# Mutating a minibinder against a phage virion morphogenesis protein

The target was the phage virion morphogenesis protein of Deinococcus cellulosilyticus.

Target sequence: MVSSTRQVIQGMDALQTELRRLSTLRLERIAKPIAEQMVTSTKQRFIEQHDPQGNPWTPLSPRTVAKRLGGSKAYTKKGQLRKSAVRRMAAMKILIDTADLMNSIQWNVKGGQVAWGTNKDYAKVQNFGGPAGRGLAVNIPARTFMGISSEDQDYIIDVVTRHVSGGS

Starting binder sequence: MEEKEEEIKKALKEAIEEMIRIYLKFMEKNGVGFKGDGWPLVGYISFDYLKELINKIKEVVEFLRKLA

Computed backbone of the complex, before any changes:
Amino acid sequence: MVSSTRQVIQGMDALQTELRRLSTLRLERIAKPIAEQMVTSTKQRFIEQHDPQGNPWTPLSPRTVAKRLGGSKAYTKKGQLRKSAVRRMAAMKILIDTADLMNSIQWNVKGGQVAWGTNKDYAKVQNFGGPAGRGLAVNIPARTFMGISSEDQDYIIDVVTRHVSGGS
Amino acid sequence: MEEKEEEIKKALKEAIEEMIRIYLKFMEKNGVGFKGDGWPLVGYISFDYLKELINKIKEVVEFLRKLA
């Protein structure tokens, strides 16, 4: 009992010393792995077609699908889909013509913060949804990709905990 | 002895998770992309938040010391 209590107190003192050391460290060293995780998980949401909570994105409308297949050019004169259009439909993903958007996701650590995001001006309407098109006549659904998922939370906890417990 | 150390680690992890969850609710309420300079859509985690997380860990440690 006494030995066990002393060992716990000694472990807590070591933890307090490590917390003091961490508070005097430049937090940039733990910030970089966190930033890299945020970019990686954000890009993964484009691949998986889910929001940060794991909810699937709204599918493309039939009108949008038809337009991306080339409209009338996707059909033969007999009204059948061309093989090229079938192939394109099978490869189609929501926001596929935004591989540019996925690849634009980047991070930095400056000004006392970890930041990640994109410089694409169309990113807001994709992420939050809202009116779009000529005269703002079309309302597009949110296809959220920015956020902090439960997996991201677990990663942040792990990084901080390792630093607190002596770097393990 | 190891079971007690693992219980302390679990309690510490739960306190850290609660702090992160509170911060994430704040971020969701204020929206991704709040920082408008140069990047139209941006998320961020401040060093002040990381410091608050560290301070929460210190509070948990001090609470456990009072139990000993």

All structures, and all gains, losses and ties in binding, were computed rather than measured.

## 1. L24Y+K35T+L41H

In the starting binder, the first reference, L24 contacted target I148 and Q153, and K35 grazed target Q113. Binder strand residue L41 hydrogen-bonded to the target's T118 backbone and nestled among A123, N127, F128, F145 and M146. The predicted effect on binding was unfavorable. No reliable pose emerged, but polar histidine probably suited that largely hydrophobic pocket poorly.

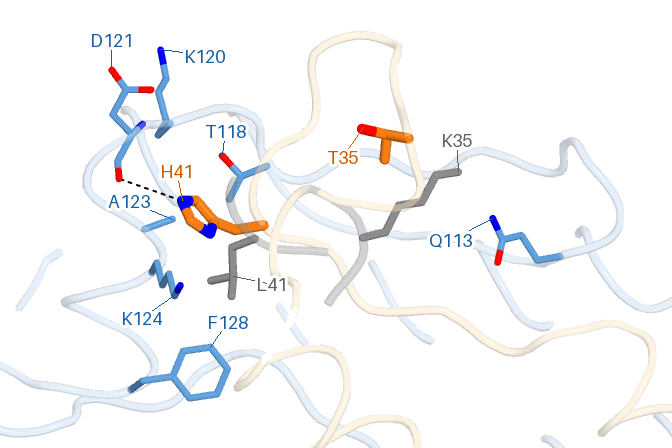
L41H and K35T near target Q113, T118, A123 and F128, with old side chains gray, new ones orange and target residues blue. In every panel, a dashed line is a polar contact in that particular model; a bond that most other predictions lack is treated as absent in the text.

## 2. K13P+E62Y

Neither K13, in the binder's first helix, nor E62, in its second, touched the target consistently. The binder with K13P+E62Y matched the reference in predicted binding. Neither replacement engaged the target, which may explain why even a helix-breaking proline was tolerated.

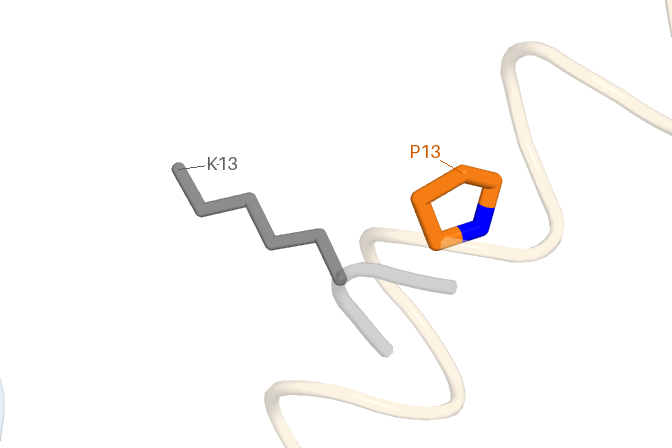
K13P, with the old binder overlaid on the new pose and no target residue near enough to draw.

## 3. M1D+I54S

The binder's terminal M1 had no lasting contact, and I54, in the second helix, only brushed target L27. M1D+I54S was evaluated for binding, and the computed call was neutral. S54 grazed target V160, H163 and V164 while D1 stayed free, suggesting that both positions were peripheral in this pose.

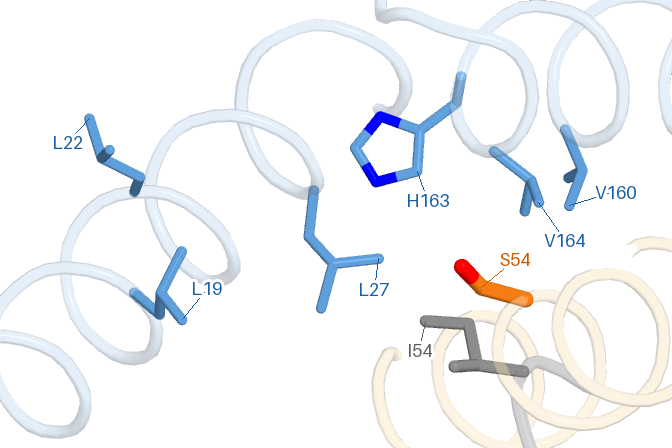
I54S beside target L27, V160, H163 and V164.

## 4. L24T

Binder L24, in the first helix, rested against target I148 and Q153. When L24T was introduced, the modelled complex was about as tight as before. The shorter threonine only skimmed Q153, so leucine's packing apparently contributed little at this stage.

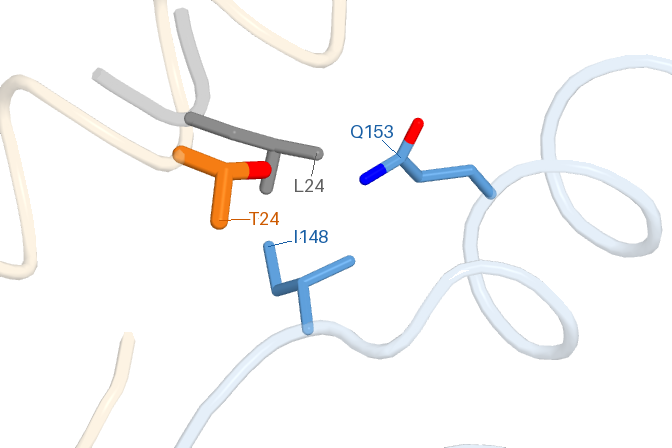
L24T beside target I148 and Q153.

## 5. W39F

W39, in the loop before the binder's strand, lay on target Q106, W107, W116 and G117. With W39F, the binder was predicted to grip the target about the same, and the starting design remained the reference. F39 met target D121 instead, perhaps offsetting the lost contacts.

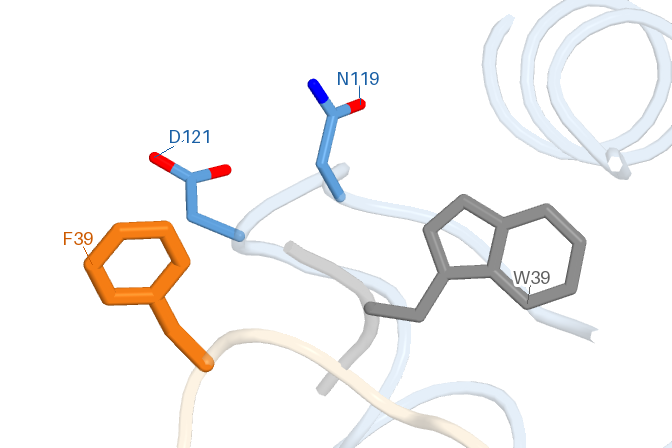
W39F near target N119 and D121, with the old binder overlaid on the new pose.

## 6. K13F+P40I

Binder K13 lacked a steady partner, while P40, at the start of the strand, touched target N119 and D121. Carrying K13F+P40I, the binder was expected to bind far more readily, and it became the reference.

The pose shifted. F13 reached target V164 and S165, while I40 hydrogen-bonded to the target's T118 backbone, a link that binder L41 lost, and contacted target D121, A123 and K124. Unlike proline, isoleucine offers a backbone NH for strand pairing, and phenylalanine can bury a broad nonpolar face. Either mutation could have driven the gain.

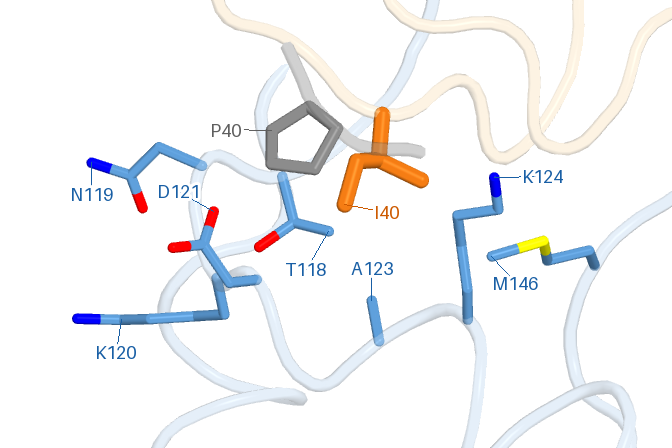
P40I among target T118, D121, A123 and K124.

## 7. I45E+N55Y+E62K

Binder strand residue I45 paired with the target's V114 backbone and leaned on W116 and I148. In the binder's second helix, N55 brushed target S23 and E62 hydrogen-bonded to target Q16. The computed effect on binding was strongly unfavorable. The binder could not be placed with confidence. Forcing glutamate's charge into a hydrophobic site was a plausible cause, though it was not isolated.

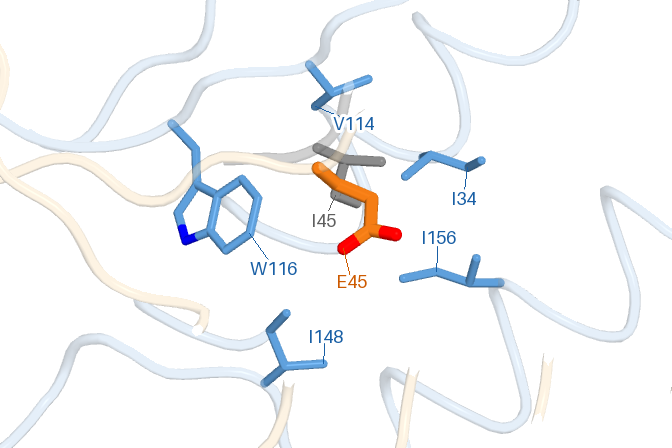
I45E near target I34, V114, W116 and I148.

## 8. L12Y+I16Y+K51E

On the binder's first helix, L12 touched target L15 and I16 touched target L22; on the second, K51 hydrogen-bonded to the target's L25 backbone. The variant underperformed the reference in predicted binding. In a shifted pose, neither tyrosine held a contact and E51 merely skimmed target S23 and L27. Oversized rings, the loss of lysine's hydrogen-bond donor, or both may have been responsible.

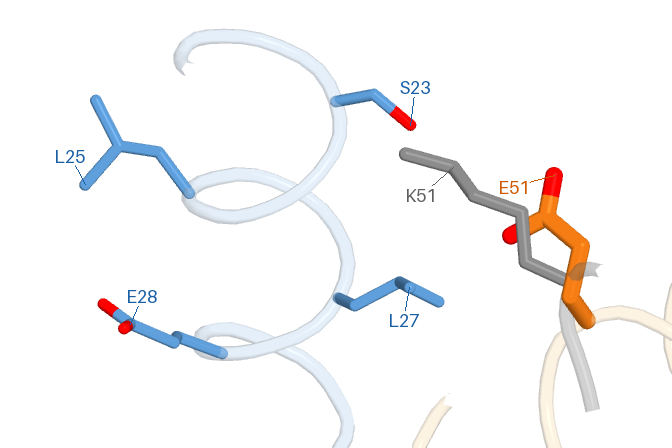
K51E near target S23, L25, L27 and E28.

## 9. Y44T

Binder strand residue Y44 lay against target Q113 and hydrogen-bonded to it. On evaluation, the predicted effect of Y44T was neutral. Threonine kept that bond, added another to the target's V114 backbone and touched A115, so a small, strand-favoring residue seemed able to replace the ring.

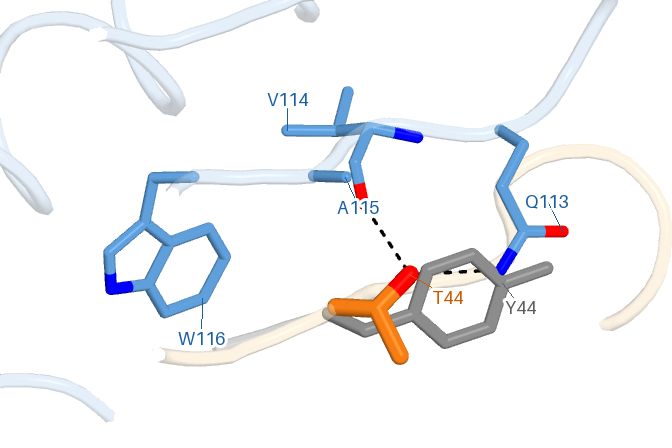
Y44T beside target Q113, V114 and A115.

## 10. L50W

L50, in the binder's second helix, had no persistent target contact. When L50W was introduced, the modelled complex was essentially no tighter or weaker. Tryptophan reached target L22, L27 and V164, but binder V42 lost its backbone pairing with target W116, possibly cancelling the benefit.

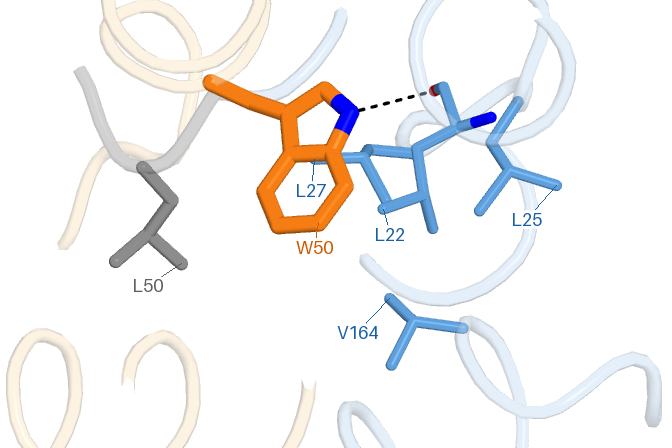
L50W among target L22, L25, L27 and V164.

## 11. K25R

K25, in the binder's first helix, made only glancing contact with target Q153. With K25R, the binder was predicted to grip the target far worse. Arginine found no steady partner, and hydrogen bonds from binder V42 to target G147 and from binder Y44 to target Q113 disappeared. The local contacts did not explain why so conservative a mutation cost so much.

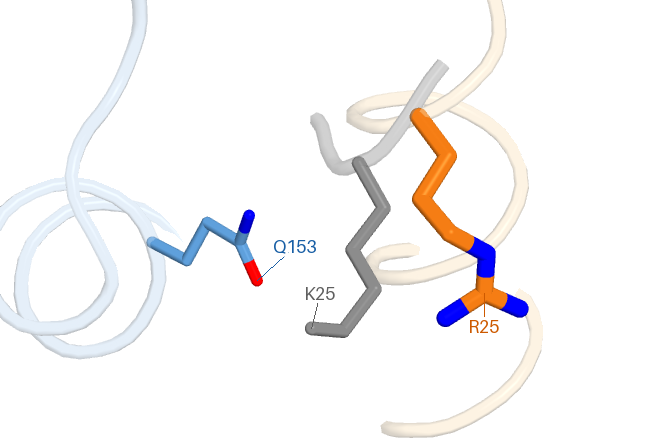
K25R beside target Q153.

## 12. E17K+V42A

Binder E17, in the first helix, touched target I157. Binder strand residue V42 formed backbone hydrogen bonds with target W116 and G147 and contacted W116, G117, F145 and M146. Bearing E17K+V42A, the binder was expected to bind more readily, and both mutations were carried forward.

K17 spanned target I157 and T161, while A42 kept the backbone bonds with less packing. Relief of repulsion may have helped, since E17 had been near target D154 in the starting pose, but neither mutation was tested alone.

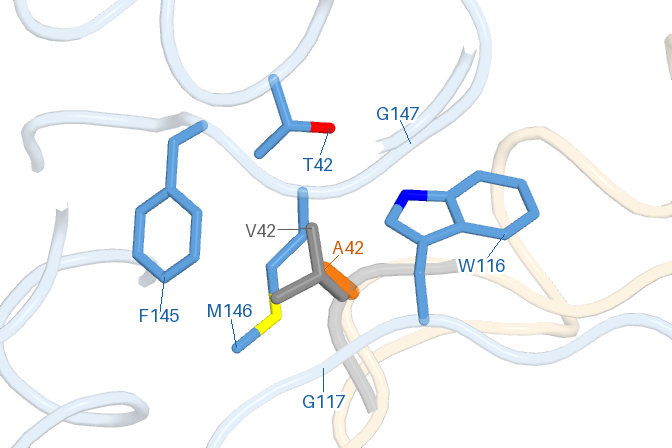
V42A among target W116, G117, F145, M146 and G147.

## 13. W39F+Y44F+R65L

Binder W39 now touched target Q106, G117 and T118, and binder Y44 hydrogen-bonded to target Q113. R65, late in the binder's second helix, formed a salt bridge with target D13 and contacted I9, M12 and Q16. The predicted effect on binding was favorable, making this variant the reference.

F39 additionally covered target W107, A115 and W116, F44 stayed on target Q113 and A115 without the hydrogen bond, and L65 met target L15. Binder E5 gained hydrogen bonds to the target's A14 and L15 backbone. Better nonpolar fit may have outweighed the lost polar links, although W39F alone had been neutral in the starting design.

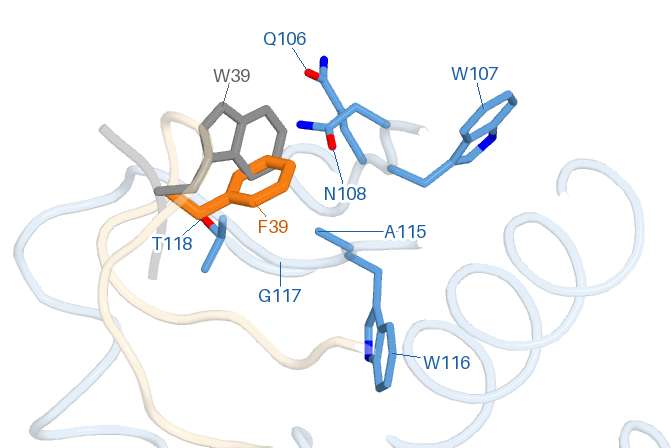
W39F against target Q106, W107, A115, W116 and G117.

## 14. L24F+L65M

Binder L24 sat against target Q153, I156 and I157, and binder L65 against target L15. The binder with L24F+L65M fell far short of the reference in predicted binding. F24 traded target I157 for I148, M65 moved to target M12 and Q16, and binder E5 lost its bonds to the target backbone. Added bulk or length may have displaced the binder's helices.

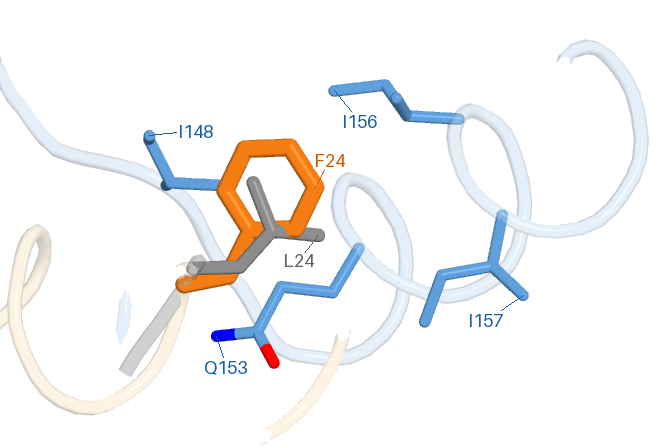
L24F among target I148, Q153, I156 and I157.

## 15. K9D+L41P

Binder K9, in the first helix, grazed target L15 and E18. Binder L41 filled its pocket and was once more paired with target T118. The computed verdict on K9D+L41P was strongly unfavorable. D9 still grazed L15, and P41 kept the pocket contacts but lost the backbone bond. Proline's missing NH probably disrupted strand pairing, though K9D may have contributed.

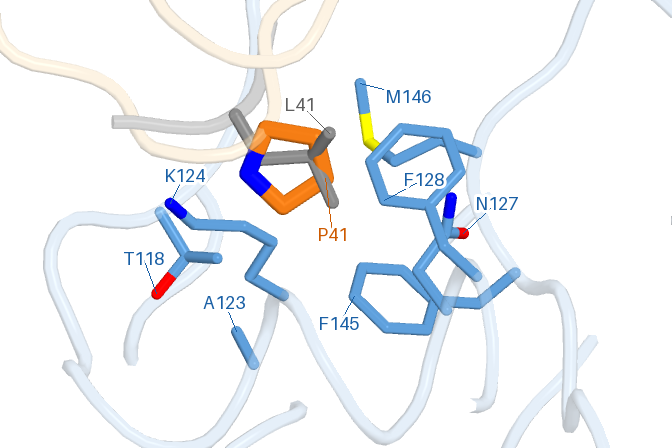
L41P among target T118, A123, F128, F145 and M146.

## 16. L41E+A42W

Binder L41 occupied the pocket around target F128, while neighboring A42 by now only brushed target W116, G117 and M146. When L41E+A42W was introduced, the modelled complex was weaker. E41 lost both the pocket and the bond to target T118, and W42 rested on target G117. The cost of burying a charge likely kept glutamate out, and tryptophan may have crowded the strand.

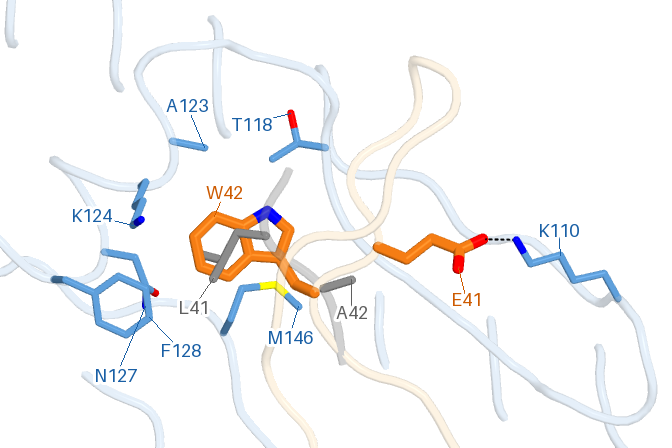
L41E and A42W near target T118, F128 and M146, with the old binder overlaid on the new pose.

## 17. K58I

K58, in the binder's second helix, lay across target L19, L22 and S23 and hydrogen-bonded to S23. With K58I, the binder was predicted to grip the target better, and it became the reference. Isoleucine kept the same neighbors without the hydrogen bond, and binder F13 gained contact with target L22. This leucine-rich surface apparently preferred a nonpolar partner to a charged one.

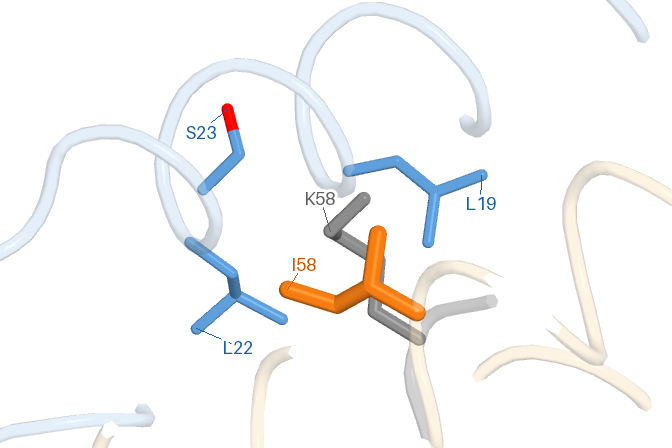
K58I against target L19, L22 and S23.

## 18. L41I+F44K+I45Q

Along the binder's strand, L41 held the pocket around target F128, F44 covered target Q113 and A115, and I45 contacted target M38, W116 and I148 while pairing with V114. Carrying L41I+F44K+I45Q, the binder was expected to bind far less readily. No trustworthy pose was obtained. As with I45E, polarity at position 45 was a suspect, but its share could not be separated.

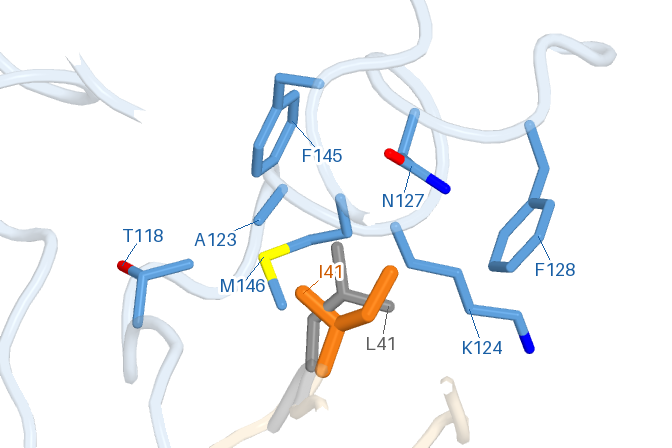
L41I near target T118, A123, F128, F145 and M146.

## 19. D37F+G43K+F47S

Binder loop residue D37 hydrogen-bonded to target N108 and Q113, and binder G43 paired with the target's W116 backbone. F47, opening the binder's second helix, bonded to the target's G112 backbone and lodged among residues including L27, A31, V109 and V114. The predicted effect on binding was strongly unfavorable.

The pose shifted: K43 and S47 disengaged, and F37 moved to target T118, K124, N127 and M146. Removing an aromatic anchor or crowding the glycine site could have dislodged the strand.

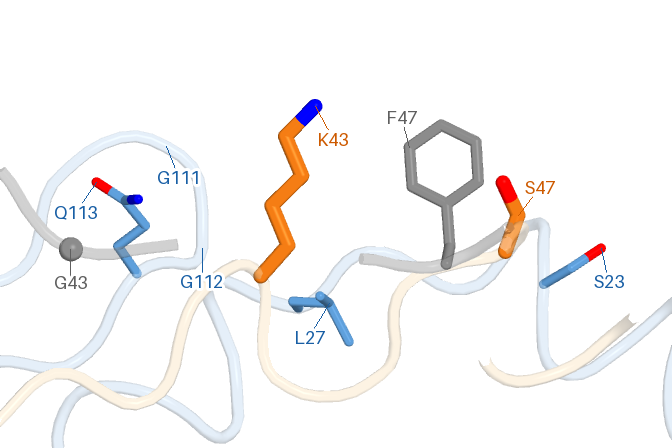
F47S and G43K near target L27, G112 and Q113, with the old binder overlaid on the new pose.

## The resulting design

Variant 17 was the best overall, with predicted binding far better than the starting design's. It carried K13F+E17K+W39F+P40I+V42A+Y44F+K58I+R65L.

Final sequence: MEEKEEEIKKALFEAIKEMIRIYLKFMEKNGVGFKGDGFILAGFISFDYLKELINKIIEVVEFLLKLA

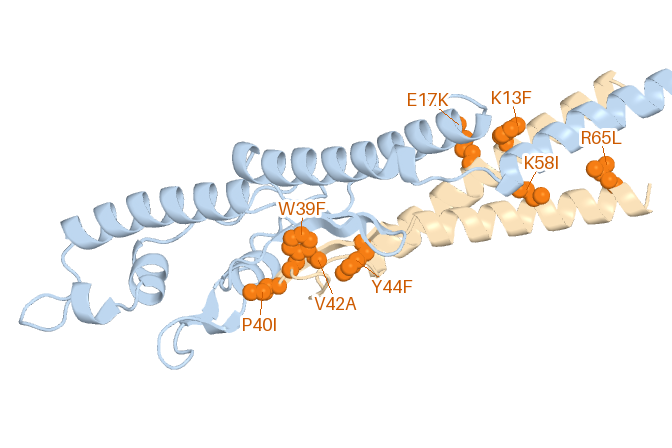
The final complex, with the target pale blue, the binder pale orange and side chains that differ from the start as orange spheres.

## What this target wanted from a binder

The predictions favored a binder strand at positions 40 to 45, paired through its backbone with target V114, W116 and T118. The preferred version had isoleucine at 40, leucine at 41 in the pocket lined by target F128, F145 and M146, small residues at 42 and 43, and hydrophobic I45 against target W116. Binder position 44 accepted an aromatic ring or threonine, and aromatic F39 and F47 flanked the strand.

On the binder's helices, the predictions favored nonpolar residues at 12, 13, 58 and 65 facing target L15, L19 and L22, with K17 and aliphatic I20 and L24 along target I157. They disfavored arginine at binder position 25, as well as variants with proline or polar residues at 41, polar residues at 45, bulk at 42 or 43, rings at 12, 16 or 24, or serine at 47. Among the gains and losses, only those of K58I and K25R were isolated; the other preferences were inferred from contacts and combined mutations.